The target is sulfite reductase from Paracoccaceae, possibly a single domain of it.

Target sequence: MARAFQPKVLTANHLRSGAVVWRTVDGRWSADPREAELLTDEADAEVLLLKAQGEALEVIGPYLAEARPGLQGPELVHIRERLRATGPSAGLRVTQLEAL

Starting nanobody, numbered sequentially: QVQLQESGGGLVQAGGSLRLSCAASGHVSSIRNVGWFRQAPGKEREFVGAIWLRTGRASYADSVKDRFTISRDNAKNTVYLEMNNLKPEDTAVYYCAAADYFTRRLYKEDIYDYWGQGTQVTVSS

Here is the predicted structure of the unmutated complex.
């Protein structure tokens, strides 16, 4: 049996700026992770990932990252993703993520 | 925690109009989508329409698309369902529901974590 699909956000980097971006429900790439669409259906996620892979003139390296609902937008489950979302910041930013 | 309260239900004659309100309290800044559902006696609860709070865009079930309008007042943390040209088949308990995340699957009940208690709308022939 297939395992249950865990919710994801679709993320990538803007090709020209290198900024970390998230796919919104209205089809944009936003630098604000609070605007990310939470993908709860596996087929939707696979279609959107495939579509993002075809947008190589705008974004590079699209992938699905595990997330869950949160008070200030999707919460990334894994520490590597939380660190990526706040940039290469000092320990203060990591501490803020862990406190949330 | 988000709490939702519907109001504005009542008895109305066919062809009439009614506006329902869904007021949100608690952690309202976390709400991304609000949906309206209805349940008629002896039937399963069905989707009526929903709104993405950030953009104000709404979608509707086909049965109500030309007659119902969903709008928002973010300053009052309130979403409205304006129902026009009401028909006896619109008789139901109307529920509002809220989700803490953006999704394109607004019609699915399981995306909504917070539900109001419902308000009765009765359309007489």
């Amino acid at each position: 049996m297939a395992r249950a699909f865990q919710p994801k956000v679709l993320t990538a980097n803007h090709l020209r700026s290198g900024a970390v971006v998230w796919r919104t429900v209205d089809g944009r790439w936003s630098a604000d992770p609070r605007e990310a669409e939470l993908l709860t259906d596996e087929a939707d996620a696979e279609v959107l990932l495939l579509k993002a892979q075809g947008e190589a003139l705008e974004v590079i390296g699209p992938y699905l990252a595990e997330a869950r609902p949160g008070l200030q937008g999707p919460e990334l489950v894994h520490i590597r993703e939380r660190l990526r979302a706040t940039g290469p910041s000092a320990g203060l930013r990591v501490t803020q993520l862990e406190a949330l | 925690q988000v709490q939702l309260q519907e109001s504005g239900g009542g008895l109305v004659q066919a062809g009439g109009s009614l506006r329902l309100s869904c007021a949100a309290s608690g952690h309202v800044s976390s709400i991304r989508n609000v949906g309206w559902f209805r349940q008629a006696p002896g039937k399963e609860r069905e989707f009526v329409g929903a709104i993405w709070l950030r953009t104000g865009r709404a979608s509707y079930a086909d049965s109500v698309k030309d007659r119902f309008t969903i709008s928002r007042d973010n300053a009052k943390n309130t979403v409205y369902l304006e129902m026009n040209n009401l028909k006896p088949e619109d008789t139901a308990v109307y529920y509002c529901a809220a989700a803490d995340y953006f999704t394109r699957r607004l019609y699915k009940e399981d995306i909504y974590d917070y539900w109001g208690q419902g308000t009765q709308v009765t359309v007489s022939s």

All structures and binding effects here are model predictions, and experiments might show otherwise.

## Variant 1

The binder's Arg32, in CDR1, grazes the target's Arg34 and Leu71–Gly73, while Asp100, in CDR3, brushes Pro69 and Gly70. Is Arg32→Gln + Asp100→Trp expected to enhance or reduce affinity?

Expected to reduce it. The model cannot place this variant confidently, so its contacts are unknown. Both substitutions remove a charge and one adds considerable bulk, but their effects cannot be separated.

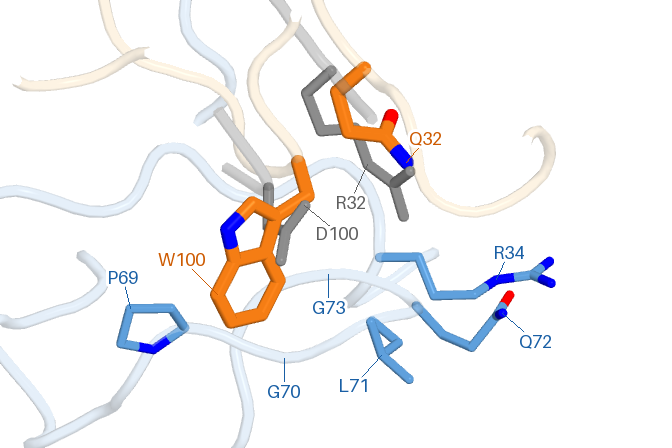
Arg32→Gln + Asp100→Trp near target Arg34 and Pro69–Gly73, with old side chains gray, new ones orange and target residues blue. Each close-up shows one of several predicted models, with close polar atoms joined by dashes; some don't hold up in repeat predictions, and the text doesn't count them.

## Variant 2

Like Arg32, the binder's Thr103 in CDR3 makes only glancing contact, in its case with target Val25, Glu37 and Leu38. Would Arg32→Tyr + Thr103→Val make the complex more or less stable?

Less stable, the model predicts, and no reliable pose emerges. Valine keeps threonine's shape without its hydroxyl, while tyrosine replaces a flexible cation with a rigid ring. Either could be responsible.

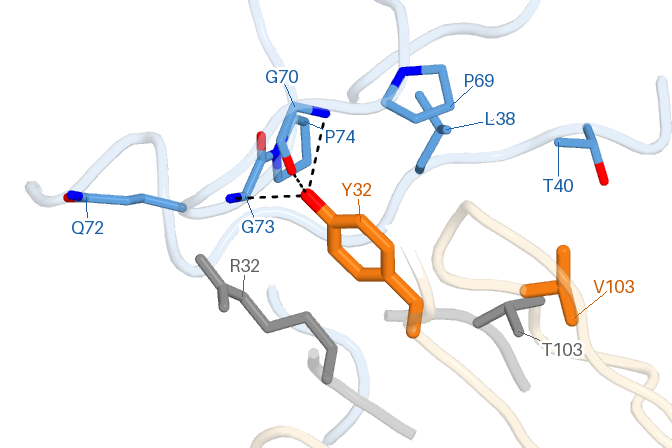
Arg32→Tyr + Thr103→Val with target Leu38, Thr40, Pro69 and Gly70.

## Variant 3

The binder's Ser30 rests against target Leu71, and Tyr101 against Leu38 and Pro69. Phe102 contacts Val25 and Glu35 and hydrogen-bonds to Leu38, backbone to backbone. Does Ser30→Thr + Tyr101→Leu + Phe102→Trp raise, lower or preserve binding?

It lowers predicted binding and leaves the docking uncertain. Reshaping neighboring CDR3 side chains may spoil the fit around Leu38, though no substitution is isolated.

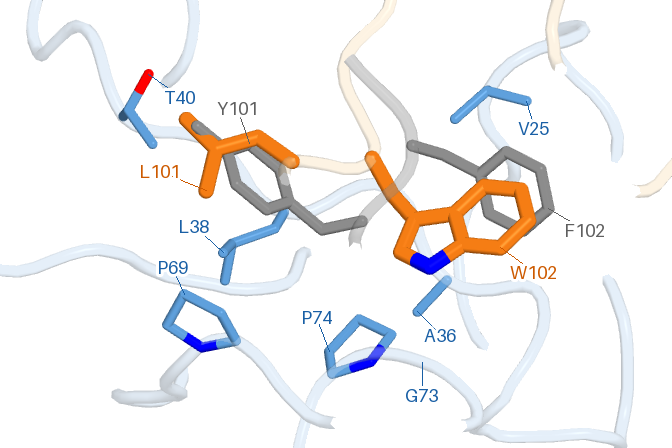
Tyr101→Leu + Phe102→Trp with target Val25, Ala36, Leu38 and Pro69.

## Variant 4

The binder's Trp52, in CDR2, lies against target Val25, and Tyr101 covers Leu38 and Pro69. Would Trp52→Tyr + Tyr101→Asp be a gain or a loss?

A predicted loss, without a trustworthy pose. Position 52 stays aromatic, whereas aspartate brings a short, charged group to a nonpolar patch, making it the likelier culprit.

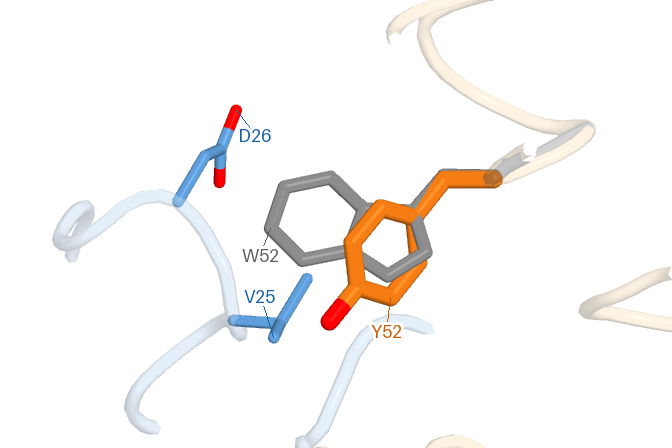
Trp52→Tyr, overlaid on the earlier design's pose, beside target Val25 and Asp26.

## Variant 5

If we swap in Phe102→Asn alone, removing the binder ring that meets target Val25 and Glu35, does the nanobody hold on any differently?

Yes, it is predicted to lose hold, and its placement becomes doubtful. In this background, the small amide apparently cannot make up for the ring's packing.

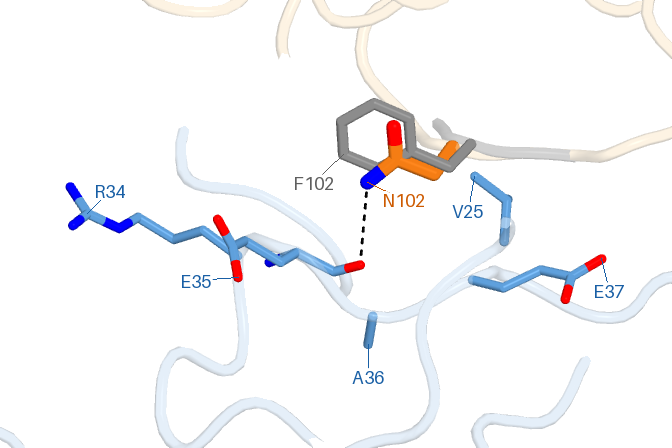
Phe102→Asn with target Val25 and Arg34–Glu37.

## Variant 6

The binder's Arg32 only skims target Arg34 and the Leu71–Gly73 loop. Is Arg32→Tyr by itself beneficial, detrimental or neutral?

Detrimental in the model, which finds no convincing pose. This substitution could therefore account for variant 2 without Thr103→Val. Arginine seems to matter more than its light contacts suggest, and the starting design remains the incumbent.

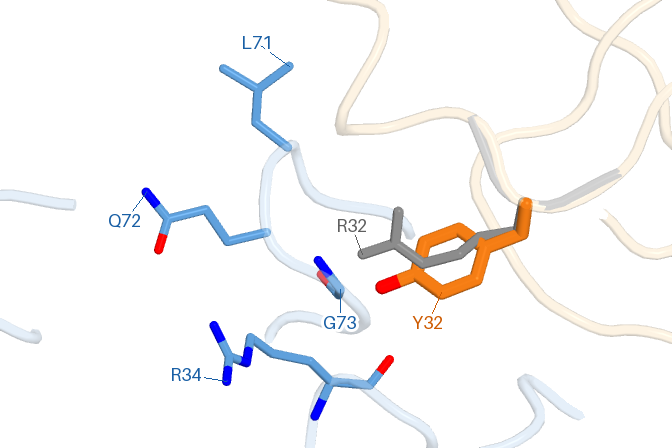
Arg32→Tyr, overlaid on the earlier design's pose, near target Arg34 and Leu71–Gly73.

## Variant 7

The binder's Ser29 grazes target Leu71, and Phe102 lies on Val25 and Glu35. Arg54, in CDR2, forms a salt bridge with Asp26 but sits near the like-charged Arg28. Is Ser29→Asp + Arg54→Ile + Phe102→Asn expected to enhance or reduce affinity?

Expected to enhance it, and this becomes the incumbent. Asp29 still only brushes Leu71, while Ile54 packs against Glu35. Asn102 keeps the main-chain bond with Leu38 and adds hydrogen bonds to the backbone of Arg34 and Ala36. Binder Arg104 loses its backbone hydrogen bond to Glu37.

Since Phe102→Asn alone was unfavorable, context matters. Perhaps isoleucine relieves repulsion and replaces lost packing, letting the amide's hydrogen bonds pay off.

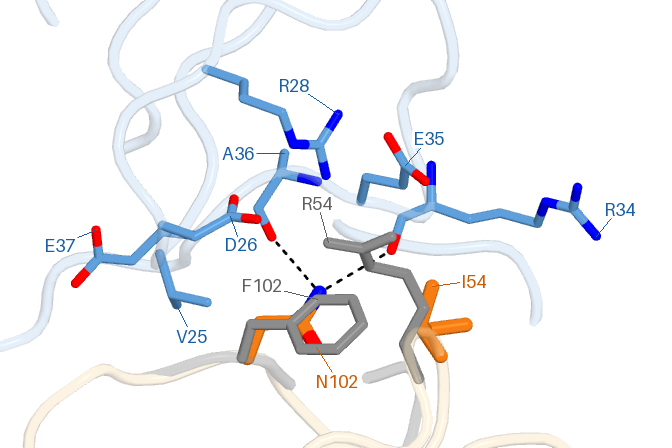
Arg54→Ile + Phe102→Asn with target Asp26, Arg28, Arg34, Glu35 and Ala36.

## Variant 8

In CDR3, binder Arg105 forms salt bridges with target Asp41 and Asp44, while Tyr107 has no persistent contact. Would Arg105→His + Tyr107→His make the complex more or less stable?

More stable, by prediction, and both are carried forward. His105 trades the salt bridges for a hydrogen bond to Asp44, on a target helix, and His107 makes no lasting contact. Exposed salt bridges can be worth little in water, so a compact hydrogen-bonding group may serve well, but the gain could come from either position.

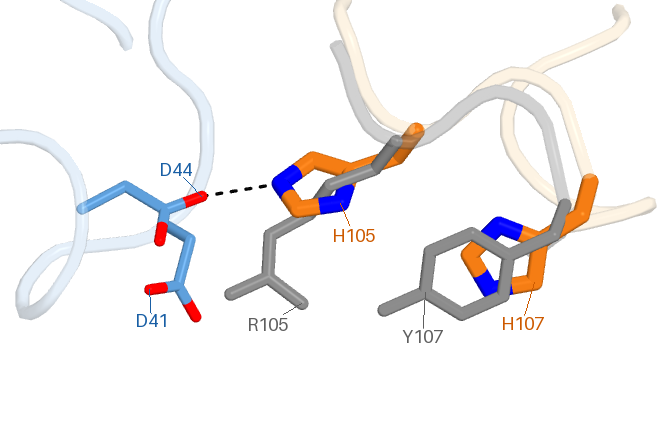
Arg105→His + Tyr107→His with target Asp41 and Asp44.

## Variant 9

Consider Trp52→Tyr alone, at the binder position that leans on target Val25. Does it raise, lower or preserve binding?

It raises predicted binding and joins the incumbent. Tyr52 still packs against Val25, and binder Thr55 now meets Glu35. The smaller ring may let CDR2 settle closer. This also casts further suspicion on Tyr101→Asp in variant 4, although the background has changed.

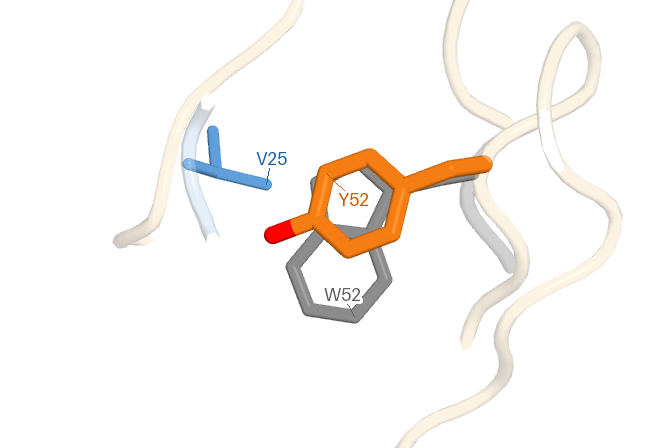
Trp52→Tyr beside target Val25.

## Variant 10

The binder's Ile31, in CDR1, has no consistent contact with the target. Would Ile31→Leu be a gain or a loss?

Neither, according to the model, so the incumbent stands. Leucine does not engage the target either, and exchanging similar nonpolar side chains here probably disturbs little.

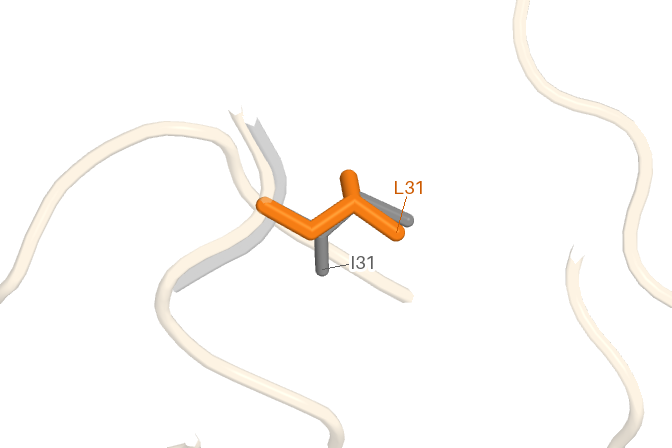
Ile31→Leu, with no target residue close enough to be drawn.

## Variant 11

If we swap in Tyr52→Phe, taking the hydroxyl off the binder ring that rests on target Val25, does the nanobody hold on any differently?

Not really; the predicted hold is about the same, and tyrosine stays. Phenylalanine makes the same Val25 contact, suggesting that the ring does the work and the hydroxyl is dispensable.

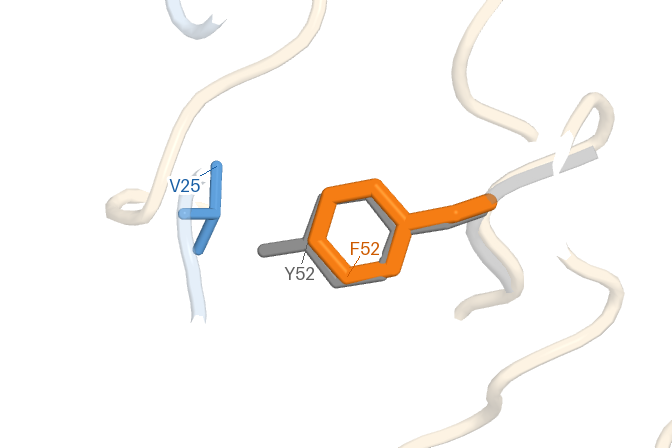
Tyr52→Phe beside target Val25.

## Variant 12

In the incumbent, binder Arg32 now lies against target Arg34 and hydrogen-bonds to the backbone of Leu71. Is Arg32→His beneficial, detrimental or neutral?

Strongly detrimental in the prediction, so arginine stays. Histidine only brushes Arg34, Gly70, Leu71 and Gly73, and the hydrogen bond is gone. Arginine's long, flexible chain and hydrogen-donating tip probably reach the loop's backbone in a way that neither histidine nor tyrosine can copy.

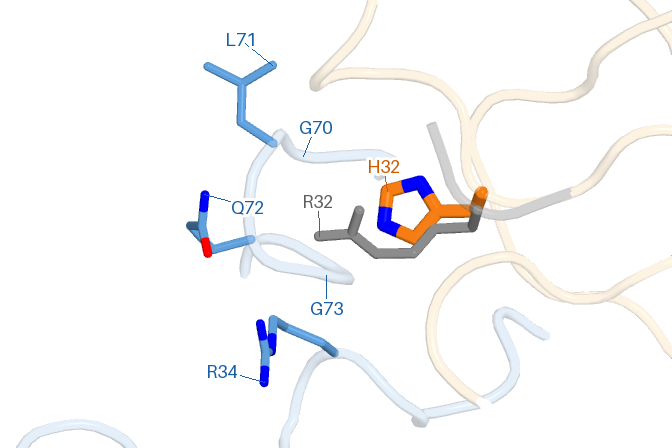
Arg32→His with target Arg34 and Gly70–Gly73.

## Variant 13

The binder's Asn33, in CDR1, makes no stable target contact, while Tyr52 sits on target Val25. Is Asn33→Ile + Tyr52→Phe expected to enhance or reduce affinity?

Expected to enhance it, and the pair is kept. Phe52 retains Val25, and binder Tyr101 gains contact with Thr40. Because Tyr52→Phe alone was neutral on the same incumbent, the gain points to Asn33→Ile, alone or in partnership. Ile33 has no steady target contact itself, so it may act by shaping the binder's loops.

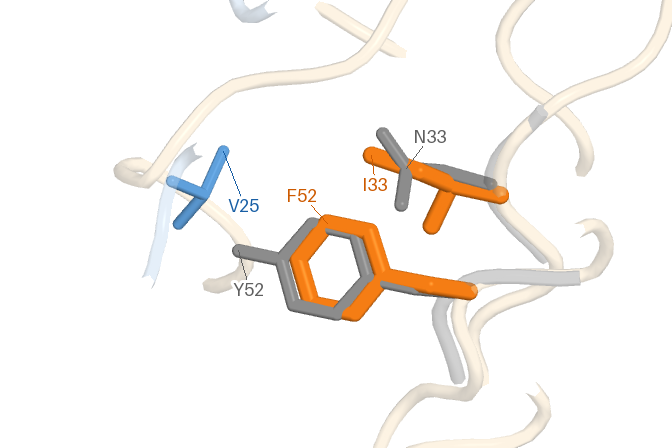
Asn33→Ile + Tyr52→Phe with target Val25.

## Variant 14

Binder Arg32 packs against target Arg34 and hydrogen-bonds to the Gly70 and Leu71 backbone. Tyr101 spans Leu38, Thr40 and Pro69. Would Arg32→Asp + Tyr101→Trp make the complex more or less stable?

Far less stable, the model predicts, with no dependable pose. Aspartate might seem a natural partner for Arg34, but it is short and cannot donate arginine's hydrogen bonds. Tryptophan may also crowd its site, though the pair does not establish that.

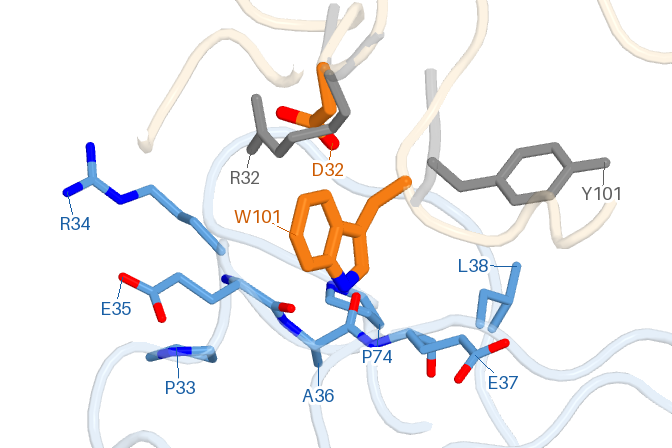
Arg32→Asp + Tyr101→Trp, overlaid on the earlier design's pose, with target Arg34, Glu35 and Leu38.

## Variant 15

Consider Phe52→Asn, which puts a small amide where the binder's ring meets target Val25. Does it raise, lower or preserve binding?

It lowers predicted binding sharply and is dropped. Asn52 makes no lasting contact, binder Thr55 stops packing on Glu35, and Arg57 stops packing on Asp26. A new hydrogen bond from binder Asn102 to the Glu35 backbone does not compensate. The ring apparently steadies much of CDR2 against the target.

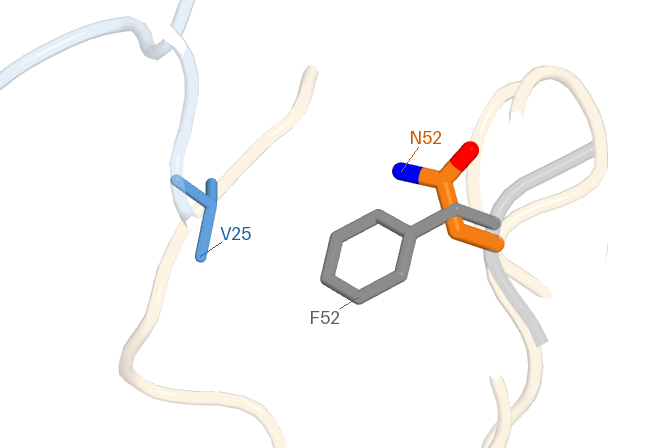
Phe52→Asn beside target Val25.

## Variant 16

Binder Arg57, in CDR2, packs against target Asp26 and forms a salt bridge with it, close to the like-charged Arg28. Arg32 holds the Gly70–Leu71 backbone, and Tyr101 covers Leu38, Thr40 and Pro69. Would Arg32→Tyr + Arg57→Gln + Tyr101→Leu be a gain or a loss?

A large predicted loss, with the binder's position unresolved. Glutamine cannot form a salt bridge, and leucine lacks tyrosine's broad face. Yet Arg32→Tyr was already harmful alone, so the cost of the other two remains unknown.

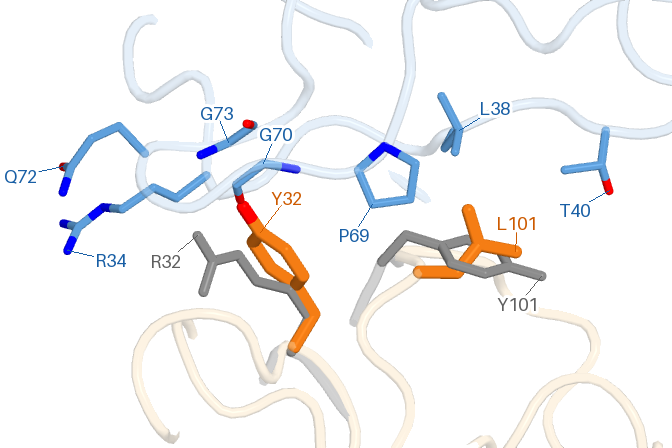
Arg32→Tyr + Tyr101→Leu, overlaid on the earlier design's pose, with target Arg34, Leu38, Thr40 and Pro69.

## Variant 17

Binder Ile54 now rests against target Arg34. If we swap in Ile54→Val, does the nanobody hold on any differently?

Not really; predicted binding is about the same, and isoleucine stays. Valine also packs on Arg34, so the extra carbon seems to add little.

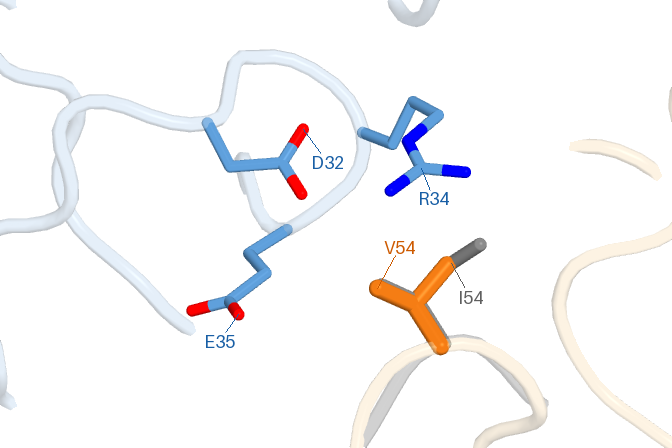
Ile54→Val with target Asp32, Arg34 and Glu35.

## What the predictions favor

The best design is variant 13, which carries Ser29→Asp + Asn33→Ile + Trp52→Phe + Arg54→Ile + Phe102→Asn + Arg105→His + Tyr107→His. Its interface is modelled confidently, and it is predicted to bind far better than the start.

Final sequence: QVQLQESGGGLVQAGGSLRLSCAASGHVDSIRIVGWFRQAPGKEREFVGAIFLITGRASYADSVKDRFTISRDNAKNTVYLEMNNLKPEDTAVYYCAAADYNTRHLHKEDIYDYWGQGTQVTVSS

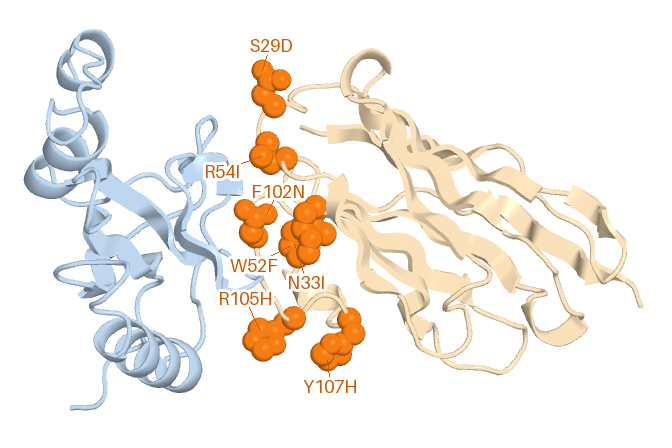
The final complex, with the target pale blue, the binder pale orange and side chains that differ from the start as orange spheres.

In CDR1, the predictions favor arginine at position 32, lying against target Arg34 and hydrogen-bonding to the Gly70–Leu71 backbone. Isoleucine at 33 appears to help indirectly.

In CDR2, they favor phenylalanine or tyrosine at 52 to cover target Val25, and isoleucine or valine at 54 against Arg34. Thr55 packs on Glu35 and Arg57 pairs with Asp26, though neither is tested alone.

In CDR3, Asp100 meets target Pro69, and Tyr101 spreads over Leu38, Thr40 and Pro69. Asn102 hydrogen-bonds to the backbone of Arg34, Ala36 and Leu38, but is favored only in company with other substitutions. Arg104 pairs with Glu37 and rests on Leu48, while His105 hydrogen-bonds to Asp44.

The predictions argue most clearly against replacing Arg32 or putting a small polar side chain at 52. Replacing Tyr101 also looks risky, although it is only ever changed alongside other residues. Overall, they favor well-fitted nonpolar contacts and hydrogen bonds to the target's backbone over simply maximizing salt bridges.